Scientist: The target is the CobW C-terminal domain of the uncharacterized Mycobacterium tuberculosis protein MT0115: VAIVEFSARRPFHPQRLHAAVDLLLDGVVRTRGRLWLANRPDQVMWLESAGGGLRVASAGKWLAAMAASEVAYVDLERRLFADLMWVYPFGDRHTAMTVLVCGADPTDIVNALNAAL

The starting nanobody, numbered sequentially, is: QVQLVESGGGLVQPGGSLRLSCVASGFTNLTYSYPMMGWFRQAPGKEREGLSLIEDIPRPRTSYSDSVKGRFTISRDNAKNTVYLQMNSLKPEDTAVYYCVAREFNGRDYEFYWGQGTQVTVSS

Structure prediction before any mutation:
């Protein structure tokens, strides 16, 4: 059993990520994380394993994608965390995910994810 | 459920150093290595100020506010679920209650947890 922690400050290409997900279905116990997808640049996408497959769903907006009126209603802690993380030109956009591997080669997982950027 | 306990505060002379610790417990399951964690402070009569973050990724990135950059260093020991704030070159302006904060994603939204705080006093 191994843990792969993957992060990126570039968006995933959706079609290449689809191919990487196919590889992630073998020898992987659990996957969870926040994704930045090129075709959904405003949305925080949450990836999570569910039974025998992976699901990707919206979990709100990146603060960098919000109008000023929307930002005003975001919890103070979230705004302060985002401000400390803020990197031009992406703002708070990023990918951060954890993959729990049993059977698959961790290097193959990392290579597949990098190939999807 | 999530608990954060700060320690290491106290009285120190200007120019001195302190190391704060934050021990975390109650984070769920083996699929997360670490929540994102950070340090905030609040001086009497002042607004809360974010100081530093450490990201929940391999080779974690650290971020600092301008007010502490170069003087404070955040680090973590994942085996102990502990985050540290090394504070050097302390100034009277650093006098405040220091809070450890954690951010966890619950599948839809971020949830934030605060420690009870530890007092740091820099006497002029």
């Amino acid at each position: 059993v191994a843990i792969v922690e993957f992060s990126a400050r570039r968006p995933f290409h959706p079609q290449r990520l689809h191919a990487a997900v196919d590889l992630l279905l073998d020898g992987v116990v659990r996957t969870r994380g926040r994704l930045w997808l090129a075709n959904r640049p405003d949305q925080v996408m949450w990836l999570e394993s569910a039974g025998g497959g992976l699901r990707v769903a919206s979990a709100g907006k990146w603060l960098a994608a919000m109008a000023a009126s929307e930002v005003a209603y975001v919890d103070l802690e979230r705004r302060l965390f985002a401000d400390l993380m803020w990197v031009y030109p992406f703002g708070d956009r990023h990918t951060a995910m954890t993959v729990l591997v049993c059977g698959a080669d961790p290097t193959d997982i990392v290579n597949a994810l990098n190939a999807a950027l | 459920q999530v608990q954060l306990v700060e320690s290491g505060g106290g009285l120190v002379q200007p120019g001195g150093s302190l190391r704060l610790s934050c021990v975390a417990s109650g984070f769920t399951n083996l699929t997360y290595s670490y929540p994102m964690m950070g340090w905030f402070r609040q001086a009497p009569g002042k607004e809360r100020e974010g100081l530093s973050l450490i990201e929940d990724i391999p080779r974690p990135r650290t971020s600092y506010s301008d007010s502490v950059k170069g003087r404070f260093t955040i680090s973590r020991d994942n085996a102990k679920n502990t985050v540290y704030l090394q504070m050097n070159s302390l100034k009277p302006e650093d006098t405040a209650v220091y809070y450890c904060v954690a951010r966890e994603f619950n599948g839809r939204d971020y949830e934030f947890y605060w420690g009870q705080g530890t007092q740091v006093t820099v006497s002029s």

Colleague: Every structure and binding outcome here is predicted from modeled complexes, not measured.

Scientist: What does Y32W/D56Y do for the binder?

Colleague: It is predicted to bind far more tightly and becomes the working design. Binder Y32 lies against target W46, whereas W32 only grazes target R32 and T98. Y56 brushes target E5, where D56 had no steady partner. Removing an acid near E5 may help, but these light contacts hardly explain so large a gain.

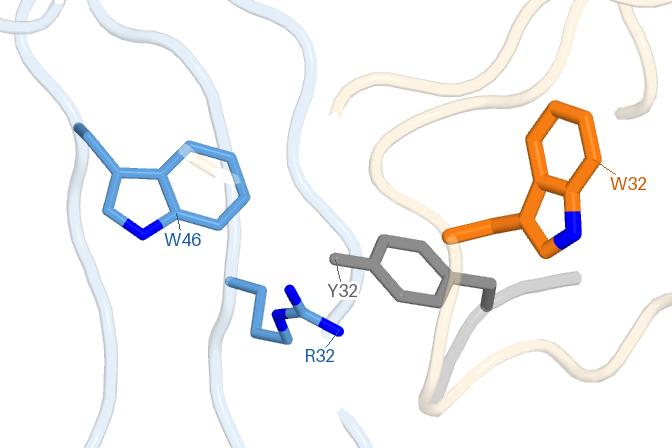
Y32W near target R32 and W46, with the old side chain gray, the new one orange and target residues blue. These views use one predicted model apiece and draw its polar contacts as dashes; the description keeps to bonds found in a majority of the models.

Scientist: And adding Y34S/R103E/F112Y?

Colleague: That comes out ahead and is carried forward. Binder R103 sits beside the equally positive target R34; E103 forms a salt bridge there and still touches target F81. Y112 gains a hydrogen bond to the backbone of target R78, while S34 gives up the tyrosine's contacts. The charge reversal is a plausible cause, though it isn't isolated.

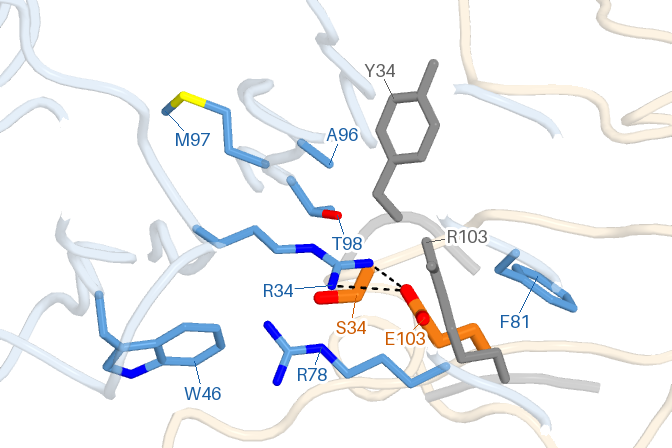
Y34S and R103E, with target residues including R34, F81 and A96.

Scientist: How about S34Y/Y56D/Y110F?

Colleague: It is predicted to be tolerated, without gain, so the working design stays. The pose shifts: F110 trades a hydrogen bond to target R78 for contact with R34, V44, W46 and A59. Binder D56 pairs with target R34, but binder E55 loses its salt bridge to target R9.

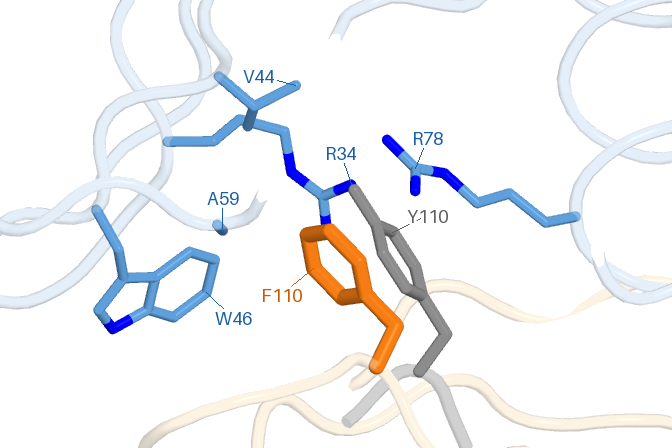
Y110F among target R34, V44, W46, A59 and R78.

Scientist: What happens with S34Y/V101Y/Y110N?

Colleague: The calculation strongly disfavors it and cannot place the binder reliably. Binder V101 rests against target F81, so tyrosine might crowd that spot, but there are no new contacts to check.

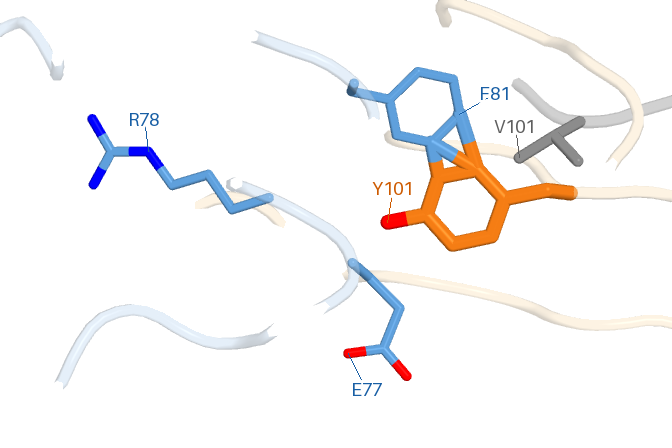
V101Y beside target E77, R78 and F81.

Scientist: And L30F/F105Q/Y112E?

Colleague: It comes out level and isn't kept. Q105 retains target W46 and hydrogen-bonds to R32 and R34. That may offset F30 losing the leucine's contacts and E112 sitting near the acidic target residues D75 and E77.

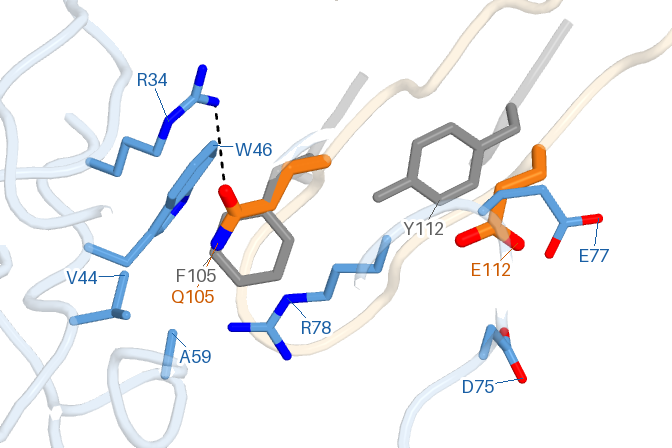
F105Q and Y112E, with target R34, W46, D75 and E77.

Scientist: What about S34N/Y56N/N106R?

Colleague: This variant is inferior by the score. N34 hydrogen-bonds to the target backbone at F6 and M97, but N56 lacks Y56's backbone bond to target S7, and binder E55 loses its salt bridge. R106 skims target R32, where its positive charge may be unwelcome.

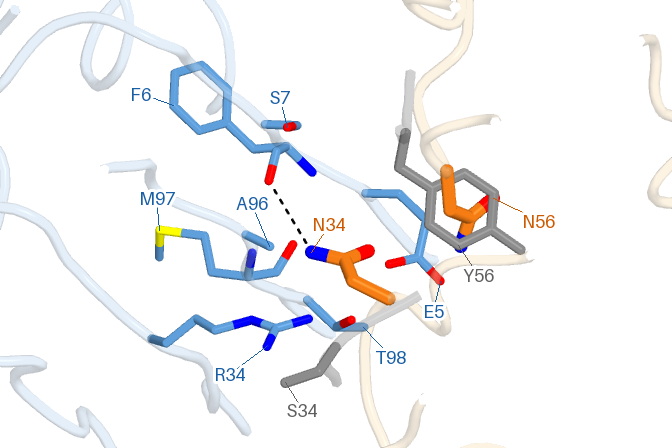
S34N and Y56N near target E5, F6, S7 and M97.

Scientist: How does F105Y/G107F fare?

Colleague: It falls slightly behind in the prediction. Y105 hydrogen-bonds to target R32 and T98, and F107 covers target W46, A57 and A59. However, binder M36 leaves target F81 and M85, so the local gains may cost hydrophobic contact on the helix.

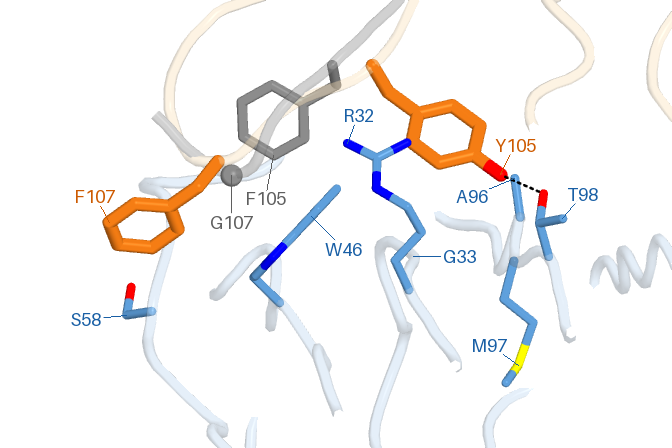
F105Y and G107F around target R32, W46 and T98.

Scientist: And F105L/N106R/Y112L?

Colleague: It is predicted to bind more weakly, in a shifted pose. L105 keeps target R34 and W46 but loses A59. L112 meets target F81 instead of E77 and R78, giving up the tyrosine's hydrogen bond. The leucines may cover these surfaces less well than rings do.

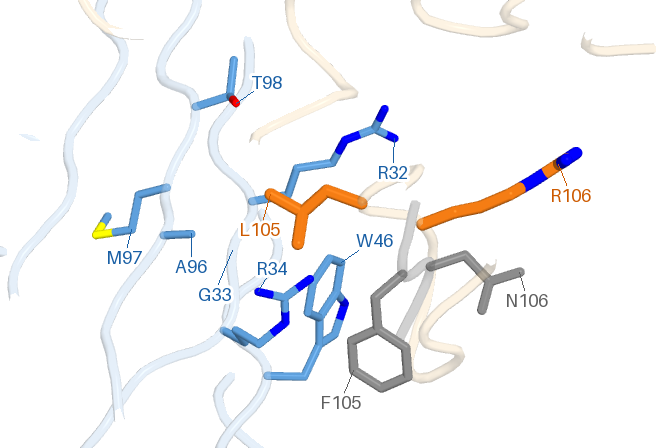
F105L and N106R near target R32, G33, R34 and W46.

Scientist: What does L30F/I57D/Y110I give?

Colleague: The calculation disfavors it. D57 hydrogen-bonds to target S7, which isoleucine only brushed. But F30 loses target R30, R32 and T98, and I110 touches target R78 without the hydrogen bond that tyrosine supplies.

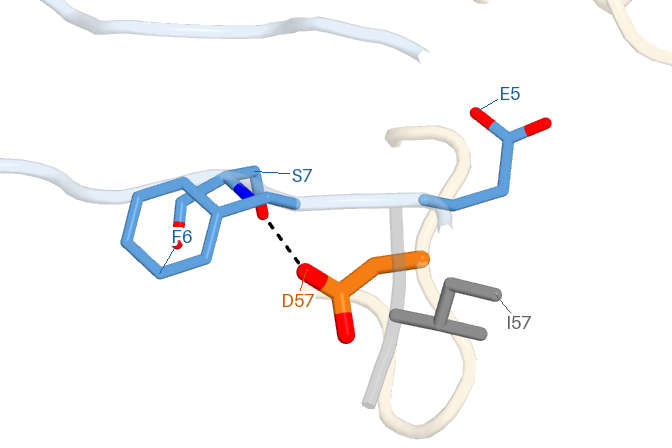
I57D beside target E5, F6 and S7.

Scientist: And W32F/I57D?

Colleague: The prediction is about even, so the working design stands. F32 settles against target I3, R30 and L100, where W32 merely grazed E5, and D57 bonds to the backbone of target S7. Possibly balancing this, binder E55 loses its salt bridge and binder S63 its bond to target L84.

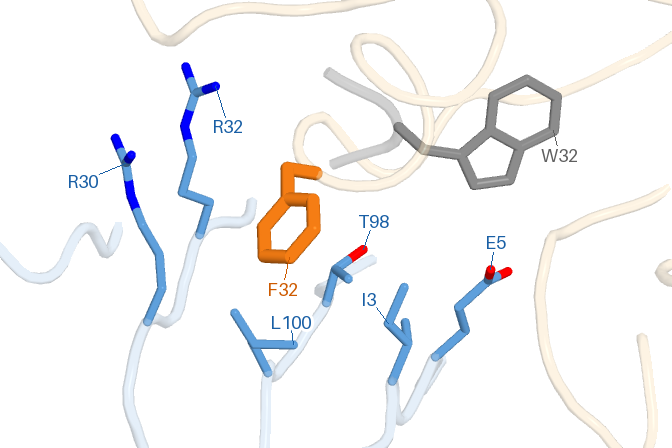
W32F with target I3, E5, R30 and L100.

Scientist: What about E55P/I57D?

Colleague: It comes out slightly ahead and becomes the working design. P55 exchanges the salt bridge to target R9 for contact with S7, while D57 hydrogen-bonds to both the backbone and side chain of that serine. Proline may steady the loop for this fit, but neither mutation appears alone.

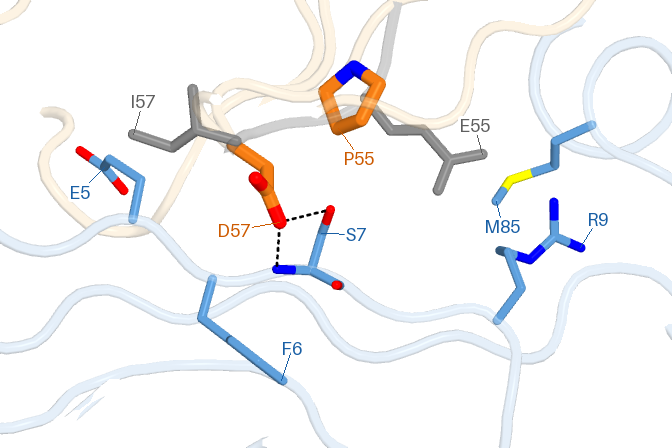
E55P and I57D along target E5, F6, S7 and R9.

Scientist: How does S34L/P55Q compare?

Colleague: It is predicted to be neutral and isn't adopted. In the working design, binder S34 now hydrogen-bonds to target E5, M97 and T98. L34 loses these bonds, but binder S33 picks up E5, perhaps compensating. Q55 touches target S7, as proline does.

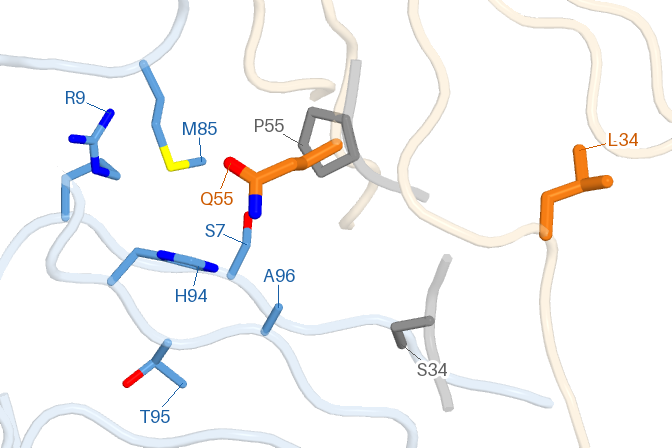
S34L and P55Q near target S7, R9 and A96, with the old binder laid onto the new pose.

Scientist: And M36I/F105V/D109G?

Colleague: That is predicted to be damaging. V105 keeps target R34 but no longer reaches W46 or A59, a likely cost of the smaller side chain. I36 adds target R34 and H94 to methionine's F81 contact, and binder position 109 has no steady partner either way.

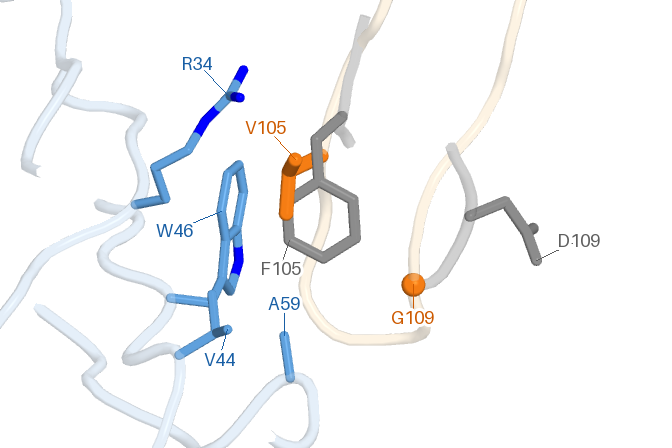
F105V and D109G with target R34, V44, W46 and A59.

Scientist: What happens with M36I/Y56G?

Colleague: The calculation favors it, and both mutations are kept. I36 lightly touches target R34, F81 and H94, while G56 retains little of tyrosine's contact with target E5. Elsewhere, binder W32 loses contacts as binder N29 reaches target I3, and binder T31 and S33 engage target R32. The mutated residues' own contacts don't explain the gain; the first binding loop may simply sit better.

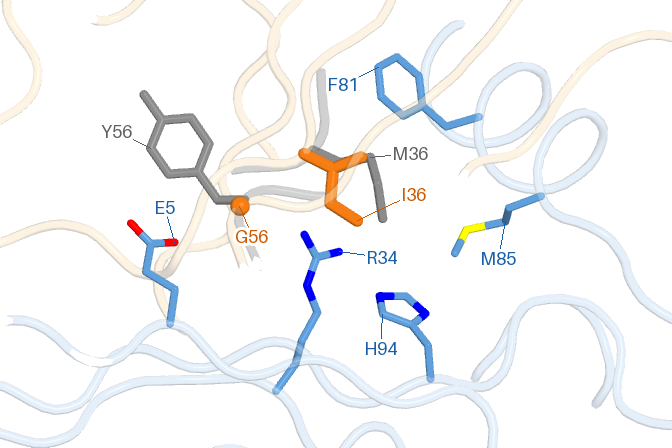
M36I and Y56G with target E5, R34, F81 and H94.

Scientist: How about S34Y/Y110P?

Colleague: It comes out behind in the prediction. Y34 meets target I3 and E5 but loses serine's backbone bond to target T98. P110 stays against target R78 without hydrogen-bonding to it. Either loss could matter.

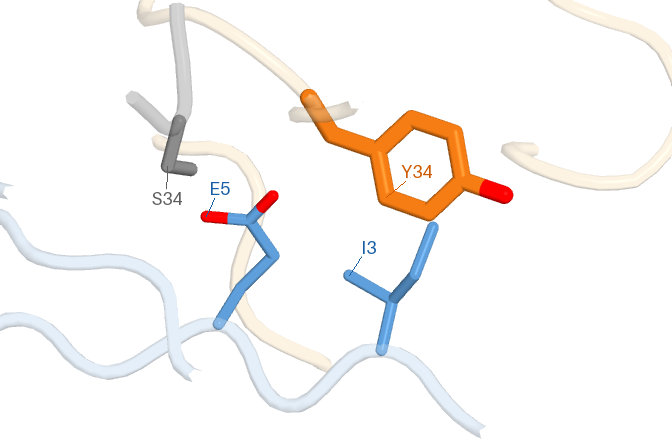
S34Y beside target I3 and E5, with the old binder laid onto the new pose.

Scientist: And E103I/G107W?

Colleague: It is far inferior by the score, with no trustworthy binding arrangement. Isoleucine cannot form E103's salt bridge to target R34, and tryptophan adds bulk where glycine skimmed target W46 and A59. Either or both could be responsible.

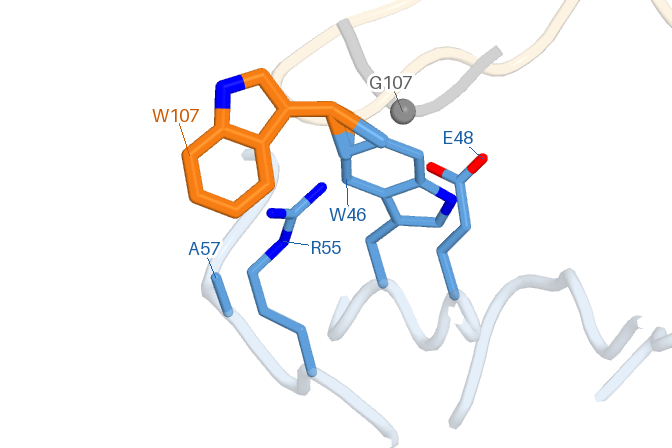
G107W near target W46, E48, R55 and A57.

Scientist: Which design is best overall?

Colleague: The one carrying Y32W/Y34S/M36I/E55P/D56G/I57D/R103E/F112Y, predicted to bind far more tightly than the start: QVQLVESGGGLVQPGGSLRLSCVASGFTNLTWSSPIMGWFRQAPGKEREGLSLIPGDPRPRTSYSDSVKGRFTISRDNAKNTVYLQMNSLKPEDTAVYYCVAEEFNGRDYEYYWGQGTQVTVSS

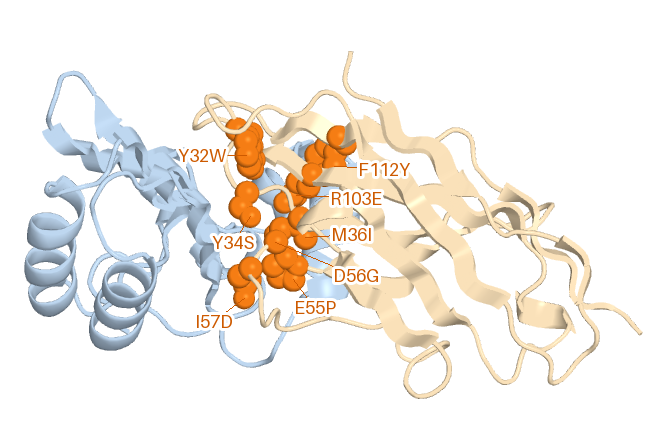
The final complex, with the target pale blue, the binder pale orange and side chains that differ from the start as orange spheres.

Scientist: So what does this target want from a binder?

Colleague: The predictions favor an acid at binder position 103 facing target R34, and hydrophobic binder residues F40, L53 and V101 around target F81. They favor phenylalanine at 105 across target R34, W46 and A59, and tyrosines at 110 and 112 hydrogen-bonding to target R78, although Q105, F110 and E112 each appear in tolerated combinations.

Along the target's strands, the favored design uses binder D57, alongside P55 and G56, to bond with target S7. Binder S34 bonds with target E5 and T98, though it seems replaceable, and binder L30 keeps contacts that phenylalanine loses.

The predictions argue against leucine or valine at binder 105, arginine at 106 and nonaromatic residues at 110, and most strongly against the combinations that put tyrosine at 101 or replace E103 while enlarging 107. Since every variant carries several mutations, these single-position preferences remain inferences.